# A nanobody against a helix-turn-helix regulator

The binder covers a patch of helices and loops on a helix-turn-helix transcriptional regulator from Pseudomonadota. On one side, exposed loop backbone leads into a helix bearing arginine and glutamates. On the other lies a mostly hydrophobic surface of valines, leucines and a phenylalanine.

Target sequence: MKAIQLKMARAAVGLGVRELAELAGVTANTITRIENGADAKQSTLDALQAVLERDVIFLSDGETTSGGPGVRLRDKFGQGTE

Starting nanobody: EVQLVESGGGLVEAGGSLRLSCVASGLTSGIKRMAWFRQVPGQEREFVSHITLLVSYTYYADSVKGRFTISRDNAKNAMYLQMNELKPDDTAVYYCAARTEGTDGEIKVEEVDFWGQGTQVTVSS

Co-folded model of the target and the binder:
């Protein structure tokens, strides 16, 4: 996971900053700084990814179409018949 | 539009248990979390608990922590509240609520996007 993907993934799963911090074992300030463009240790990004990848797939640059990195949801909430 | 329908309310003796259900229907794909609120006549609606619908995170008001358990069944578009060790102070109308955004902490009443009609829970001494 790249740092730019963090805010994309967090928004996609509907978690607040403090909620994600608690699940990943990091501080809320760490998440806020990364989302605002601060450098992050790879170990911090890996901890955040481990939580988010339960429901998010992280897409590399150009993986499915031309463009930068992105995210995709694994499954949809409320899938009843569709 | 989203519709929320609660069920499972009733009269129960103190120390007893009830299980509330809320089923969501309509345009539900944007819902990020669901919650329970409760209201005693003459008071504002009080946050009880919420659950996120993707990466699971549960949160409880201090007054119910350890006694109530929130859960969900995504296949049924349903959320549940298992209420154990009920006290007379738990008597209220319980409302299902849904929200399309994620924020930290208890959901405030003004942040709720969709409300259910409510179900009465009465706990007798």
């Amino acid at each position: 996971m790249k740092a730019i993907q963090l805010k994309m993934a967090r928004a996609a799963v509907g978690l607040g900053v403090r909620e994600l911090a608690e699940l990943a074992g990091v501080t809320a300030n760490t998440i806020t700084r990364i989302e605002n463009g601060a450098d992050a240790k790879q170990s911090t990004l890996d901890a955040l990814q481990a939580v988010l990848e339960r429901d998010v797939i992280f897409l590399s640059d150009g993986e499915t179409t031309s463009g930068g990195p992105g995210v995709r949801l694994r499954d949809k909430f409320g899938q009843g018949t569709e | 539009e989203v519709q929320l329908v609660e069920s499972g309310g009733g009269l129960v003796e103190a120390g007893g248990s009830l299980r509330l259900s809320c089923v969501a229907s309509g345009l539900t794909s944007g819902i990020k979390r669901m919650a329970w609120f409760r209201q005693v006549p003459g008071q504002e609606r009080e946050f009880v608990s919420h659950i996120t619908l993707l990466v699971s995170y549960t949160y409880y008001a201090d007054s119910v922590k350890g006694r109530f358990t929130i859960s969900r069944d995504n296949a049924k578009n349903a959320m549940y509240l298992q209420m154990n060790e009920l006290k007379p102070d738990d008597t209220a109308v319980y409302y299902c609520a849904a929200r399309t955004e994620g924020t930290d902490g208890e959901i405030k009443v003004e942040e709720v996007d969709f409300w259910g009609q409510g179900t009465q829970v009465t706990v007798s001494s």

All structures are computer models, and all outcomes are predicted from them rather than measured. Numbering is sequential along each chain and follows no antibody scheme. Every swap is made in the binder, on the current lead, meaning the best design so far.

## Design 1

With tyrosine in place of Leu54 in CDR2, predicted affinity rises. Leucine rests against target Val13, Asp55 and Leu73. Tyrosine keeps these contacts and also reaches target Phe77, so its larger ring probably covers the hydrophobic surface more fully. This design becomes the current lead.

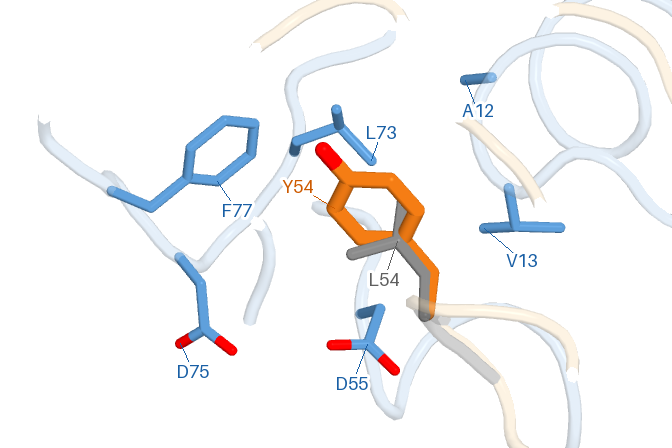
Tyrosine (orange) in place of Leu54 (gray), with target residues in blue, including Val13, Asp55, Leu73 and Phe77. Here and below, any dashes link polar atoms that lie close in one sampled model; the discussion ignores those that don't recur across predictions.

## Design 2

Serine in place of Arg33 in CDR1 makes predicted binding much weaker. Arginine hydrogen-bonds to the backbone of target Gly14 and forms a salt bridge with target Glu19. Short, neutral serine presumably cannot replace it, though the model gives no reliable placement. Arg33 stays.

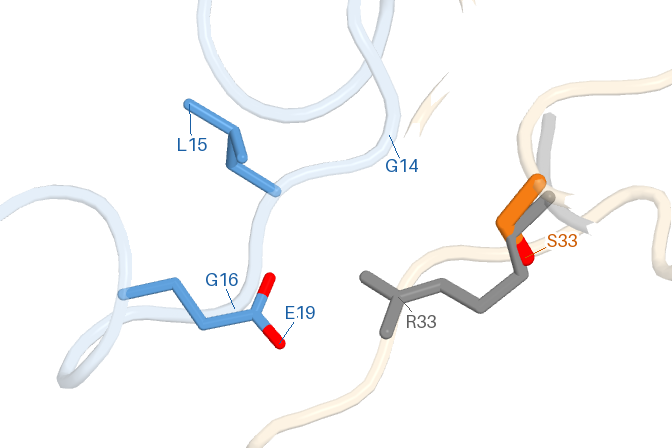
Serine in place of Arg33, with target Gly14, Leu15, Gly16 and Glu19.

## Design 3

Leucine in place of Thr103 in CDR3 leaves predicted affinity about the same. Threonine only grazes target Gly16 and Glu19. Leucine's backbone hydrogen-bonds to that of Gly16, but this brings no evident benefit and the swap is dropped.

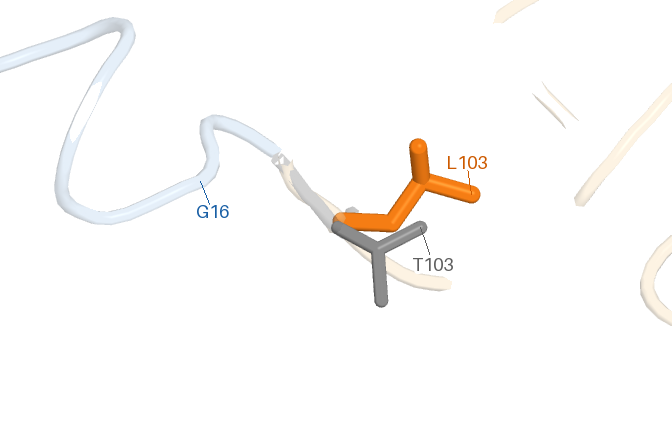
Leucine in place of Thr103, with target Gly16.

## Design 4

With glycine in place of Tyr57 in CDR2, predicted affinity falls. Tyrosine lies along target Glu19, Glu22 and Leu23 and hydrogen-bonds to Glu22. The new geometry is uncertain, but losing the whole side chain is the likely cost. The current lead stands.

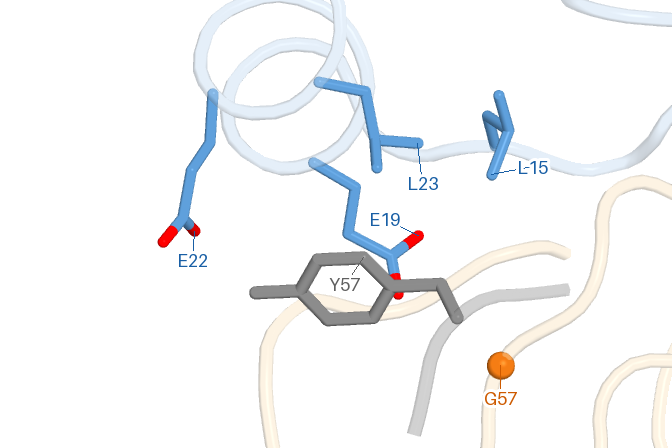
Glycine in place of Tyr57, with target Glu19, Glu22 and Leu23.

## Design 5

Isoleucine in place of Thr52 in CDR2 is expected to reduce affinity. Threonine sits against target Leu15. The bulkier isoleucine may crowd this spot, although the model is too uncertain to show it. Thr52 is retained.

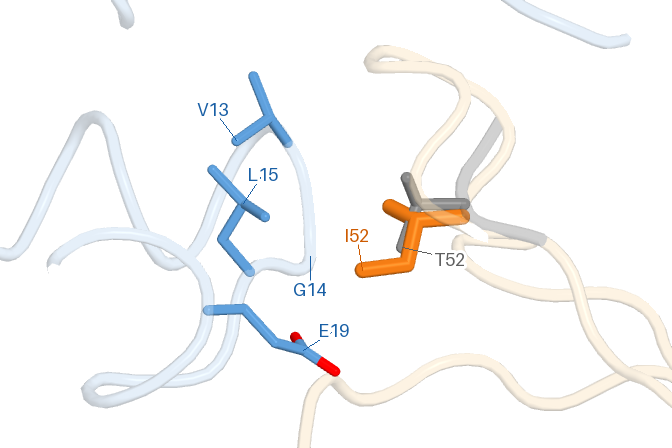
Isoleucine in place of Thr52, with target Val13, Gly14, Leu15 and Glu19.

## Design 6

Leucine in place of Ser56 in CDR2 is expected to enhance affinity. Both residues merely brush target Leu23, and binder Thr52 loses its packing against target Leu15, so the contacts do not explain the gain. Leu56 joins Tyr54 in the current lead.

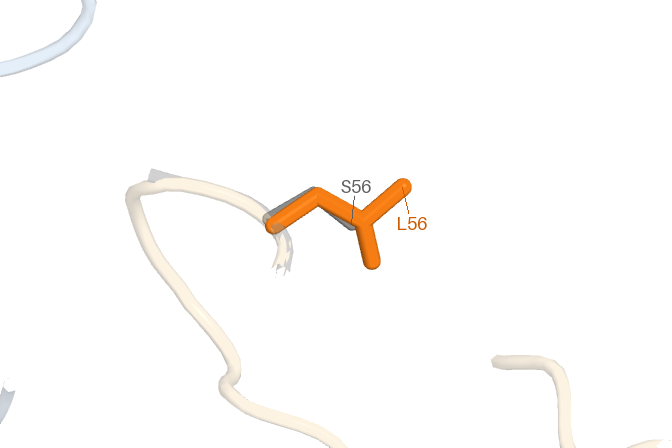
Leucine in place of Ser56, with no target residue near enough to draw.

## Design 7

With valine in place of Thr52 and glycine in place of Tyr57, predicted affinity falls sharply. Thr52 now only skims target Gly14 and Leu15, while Tyr57 still lies along the charged helix. Neither replacement can be placed reliably. Glycine alone is unfavorable in design 4, but valine's share is not isolated. Neither swap is kept.

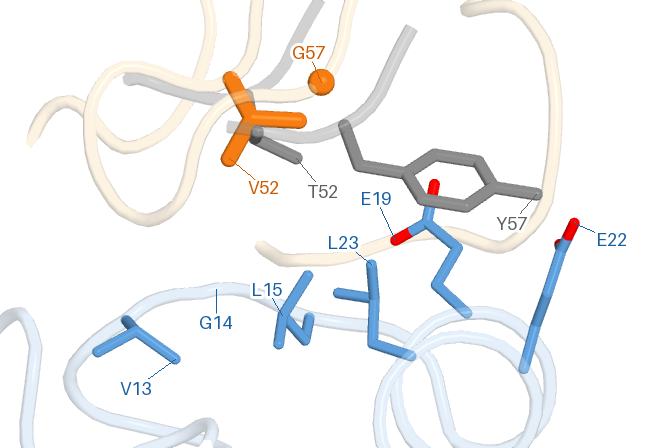
Valine in place of Thr52 and glycine in place of Tyr57, with target Gly14, Leu15, Glu19, Glu22 and Leu23.

## Design 8

Tyrosine in place of Leu56, together with phenylalanine in place of Tyr57, gives weaker predicted binding. Position 56 still hardly meets target Leu23. Phenylalanine preserves the ring's packing but lacks the hydroxyl that bonds to target Glu22. That loss may outweigh a new contact between binder Thr28 and target Phe77, though either swap could be responsible. Both are dropped.

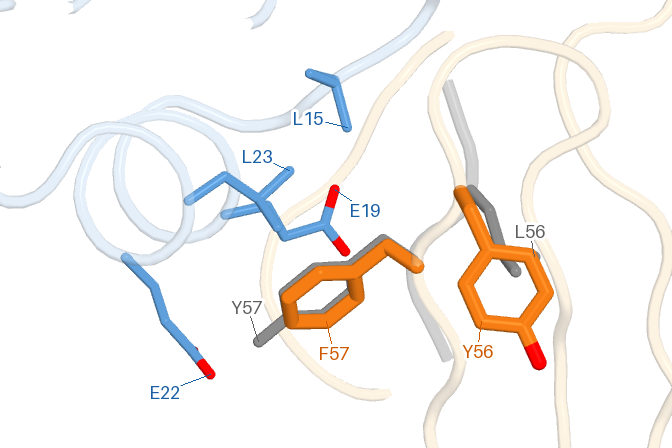
Tyrosine in place of Leu56 and phenylalanine in place of Tyr57, with target Glu19, Glu22 and Leu23.

## Design 9

With alanine in place of Tyr57, predicted affinity decreases. Alanine makes no lasting contact where tyrosine spans target Glu19, Glu22 and Leu23. Binder Tyr59 gains packing and a hydrogen bond with Glu19, and binder Asn77 bonds to the backbone of target Gly78, apparently without making up the loss. Tyr57 stays.

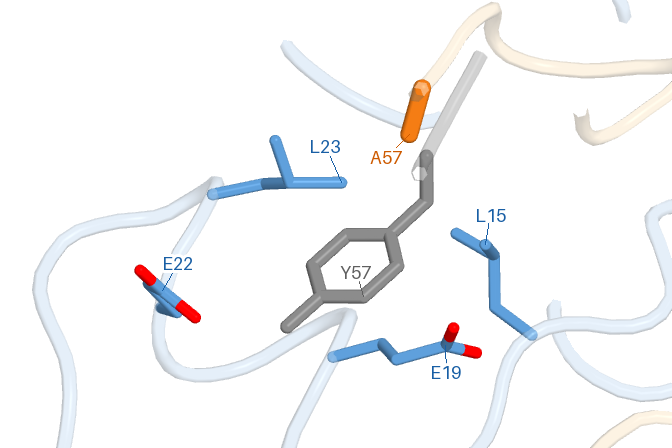
Alanine in place of Tyr57, with target Glu19, Glu22 and Leu23.

## Design 10

Serine in place of Arg33, now on a lead carrying Leu56, again makes predicted binding much weaker. The bond to target Gly14 and the salt bridge to target Glu19 both disappear. Binder Lys32, Val55 and Gly105 gain contacts with target Ala12, Arg54 and Glu19, respectively, but these seem poor substitutes. The current lead is unchanged.

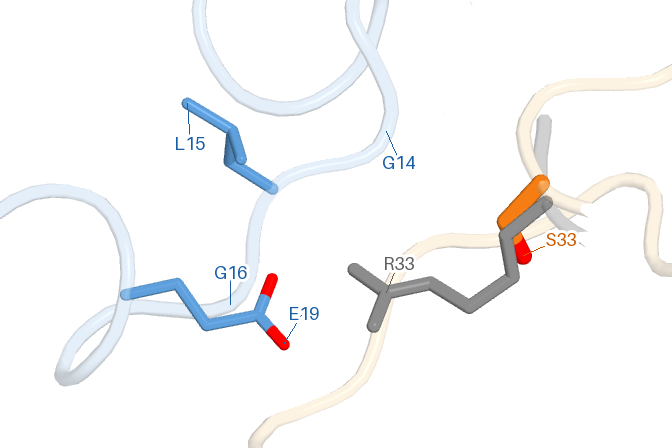
Serine in place of Arg33, with target Gly14, Leu15, Gly16 and Glu19.

## Design 11

Tyrosine in place of Arg33 is expected to reduce affinity. It keeps the bond to target Gly14's backbone, lies against Gly14 and target Glu19, and trades the salt bridge for a hydrogen bond to Glu19. A close approach of like charges between binder Asp104 and Glu19 also disappears. A loss despite all this suggests that arginine's positive charge matters, and Arg33 remains.

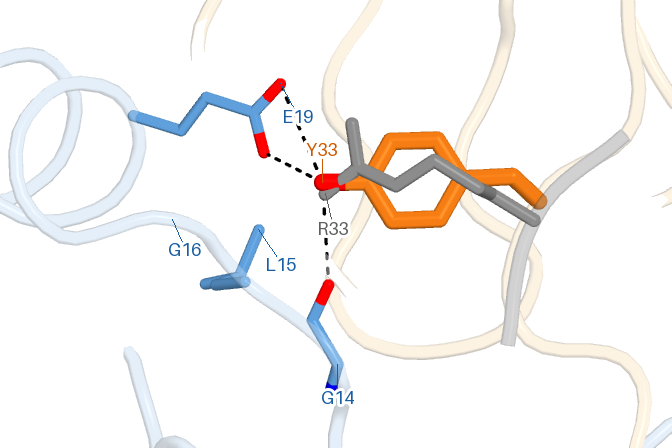
Tyrosine in place of Arg33, with target Gly14, Leu15, Gly16 and Glu19.

## Design 12

With methionine in place of Leu56, predicted binding is essentially unchanged. Both hydrophobic side chains make only glancing contact with target Leu23, consistent with a position at the rim of the interface. The current lead keeps leucine.

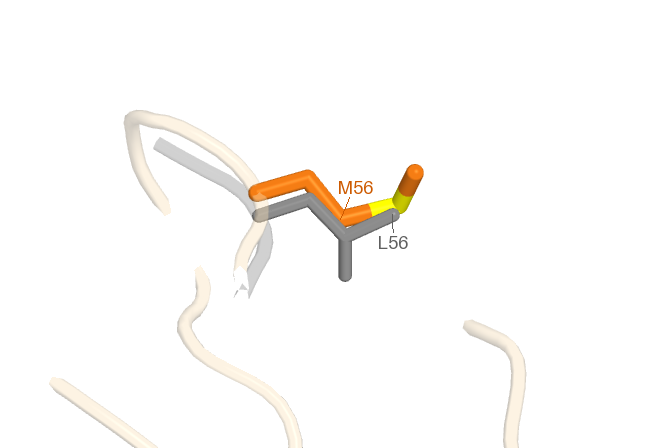
Methionine in place of Leu56, with no target residue near enough to draw.

## Design 13

With tryptophan in place of Val55 in CDR2, predicted affinity decreases greatly. Valine nestles among target Val13, Leu15, Val51 and Asp55, and its backbone hydrogen-bonds to Asp55. Tryptophan is probably too large for this hollow, though its modelled position is unreliable. Val55 stays.

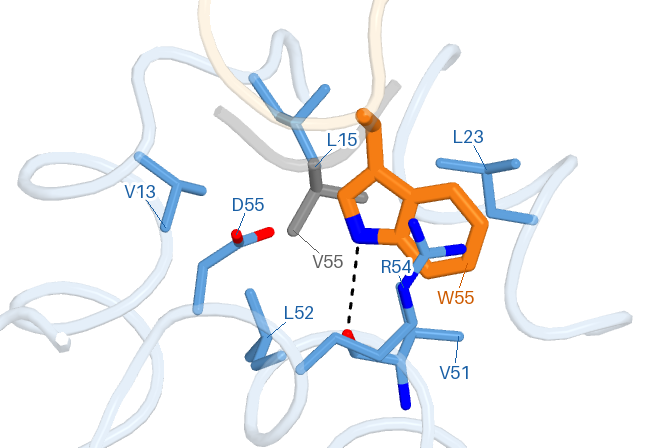
Tryptophan in place of Val55, with target Val13, Leu15, Val51 and Asp55.

## Design 14

Arginine in place of Tyr57 makes predicted binding far weaker. It still touches target Glu19 and Leu23, but exchanges tyrosine's packing and hydrogen bond at target Glu22 for a salt bridge. Binder Tyr59 also gains a bond to Glu19. These contacts do not explain so large a loss, though a rigid ring may suit the helix better than a flexible chain. The swap is dropped.

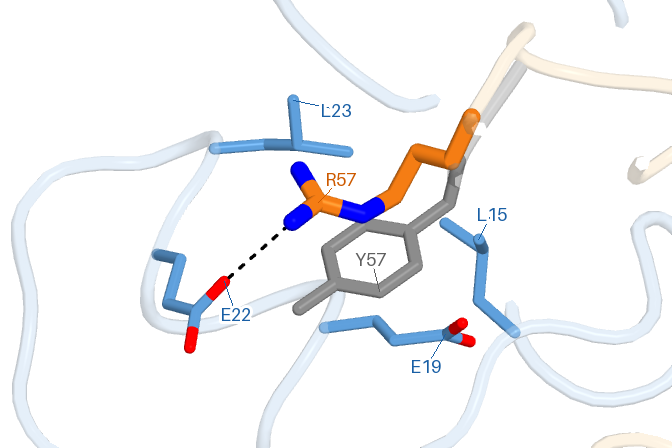
Arginine in place of Tyr57, with target Glu19, Glu22 and Leu23.

## Design 15

With proline in place of Thr103, predicted affinity holds roughly level. Threonine's faint contacts with target Gly16 and Glu19 fade. Binder Asp104 gains a salt bridge with target Arg18 and packing against Glu19, but loses its bond to target Val17's backbone, changes that may cancel. Proline is not carried forward.

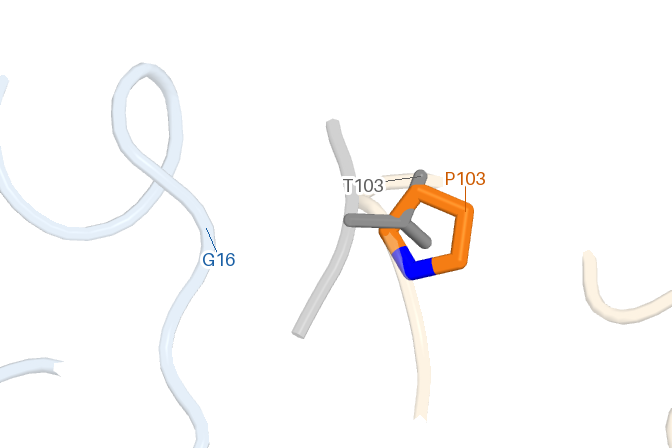
Proline in place of Thr103, with target Gly16.

## Design 16

Arginine in place of Leu53 in CDR2 makes predicted binding stronger. In the current lead, leucine has no persistent contact with the target. Arginine reaches target Phe77, and binder Tyr54 regains its own contact with that ring, which had lapsed. Arginine's length and flat guanidinium group plausibly suit an aromatic neighbor. The swap is kept.

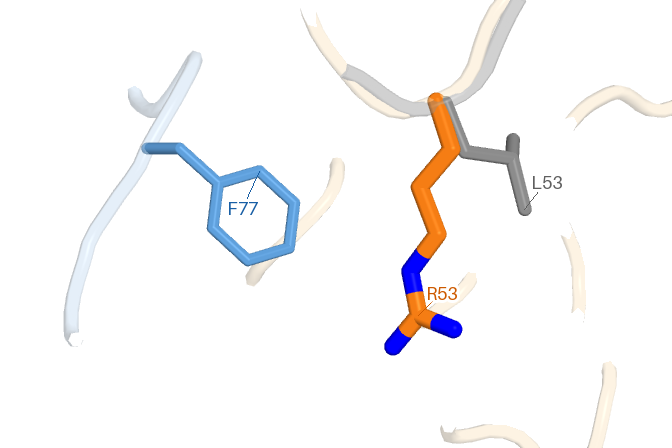
Arginine in place of Leu53, with target Phe77.

## Design 17

With alanine in place of Thr103 and methionine in place of Gly105 in CDR3, predicted affinity increases. The old residues scarcely reach the target. Ala103 forms a backbone-to-backbone hydrogen bond with target Gly16, while Met105 lies against target Arg18 and Glu19 and bonds to Glu19 through its backbone. Binder His50 gains a hydrogen bond to Glu19, and binder Asp104 adds a backbone bond and a salt bridge to Arg18.

Leucine makes the same Gly16 bond without benefit in design 3, but neither of the present swaps is tested alone, so the gain belongs to the pair. Both are kept.

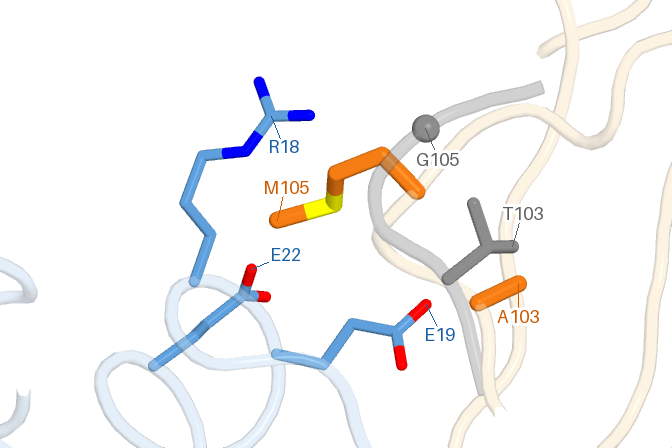
Alanine in place of Thr103 and methionine in place of Gly105, with target Arg18, Glu19 and Glu22.

## The final design

Design 17 is the best overall, with much stronger predicted binding than the start and a confidently modelled interface. It carries Arg53, Tyr54, Leu56, Ala103 and Met105.

Final sequence: EVQLVESGGGLVEAGGSLRLSCVASGLTSGIKRMAWFRQVPGQEREFVSHITRYVLYTYYADSVKGRFTISRDNAKNAMYLQMNELKPDDTAVYYCAARTEGADMEIKVEEVDFWGQGTQVTVSS

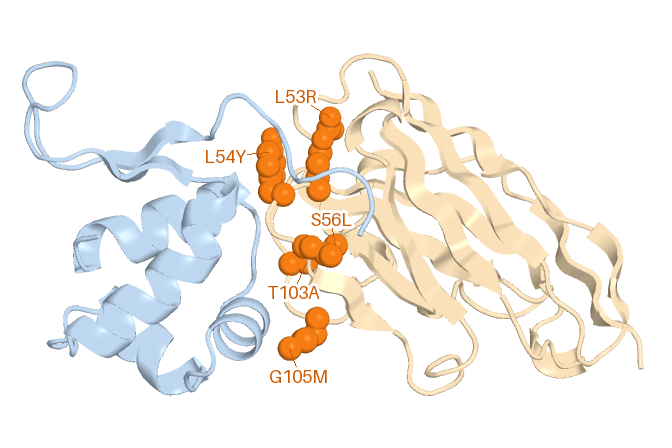
The final complex, with the target pale blue, the binder pale orange and side chains that differ from the start as orange spheres.

## What this target wants from a binder

On the hydrophobic side, the predictions favor a compact valine at binder position 55 and a tyrosine at 54 that reaches target Phe77. Arginine is preferred to leucine at 53, although its Phe77 contact does not persist in the final model. Leucine and methionine serve about equally at 56, for reasons the contacts leave open.

Along the charged helix, the predictions favor arginine at binder position 33, pairing with target Glu19, and tyrosine at 57, offering both a ring and a hydroxyl to target Glu22. Binder Asp104, never swapped, bonds to the target backbone from Val17 to Glu19, and Ala103 and Met105 are favored together on either side of it.

The models argue against serine or tyrosine at binder position 33, tryptophan's bulk at 55, isoleucine at 52, and small residues or arginine at 57. Even beside the target's glutamates, a new salt bridge does not guarantee stronger predicted binding.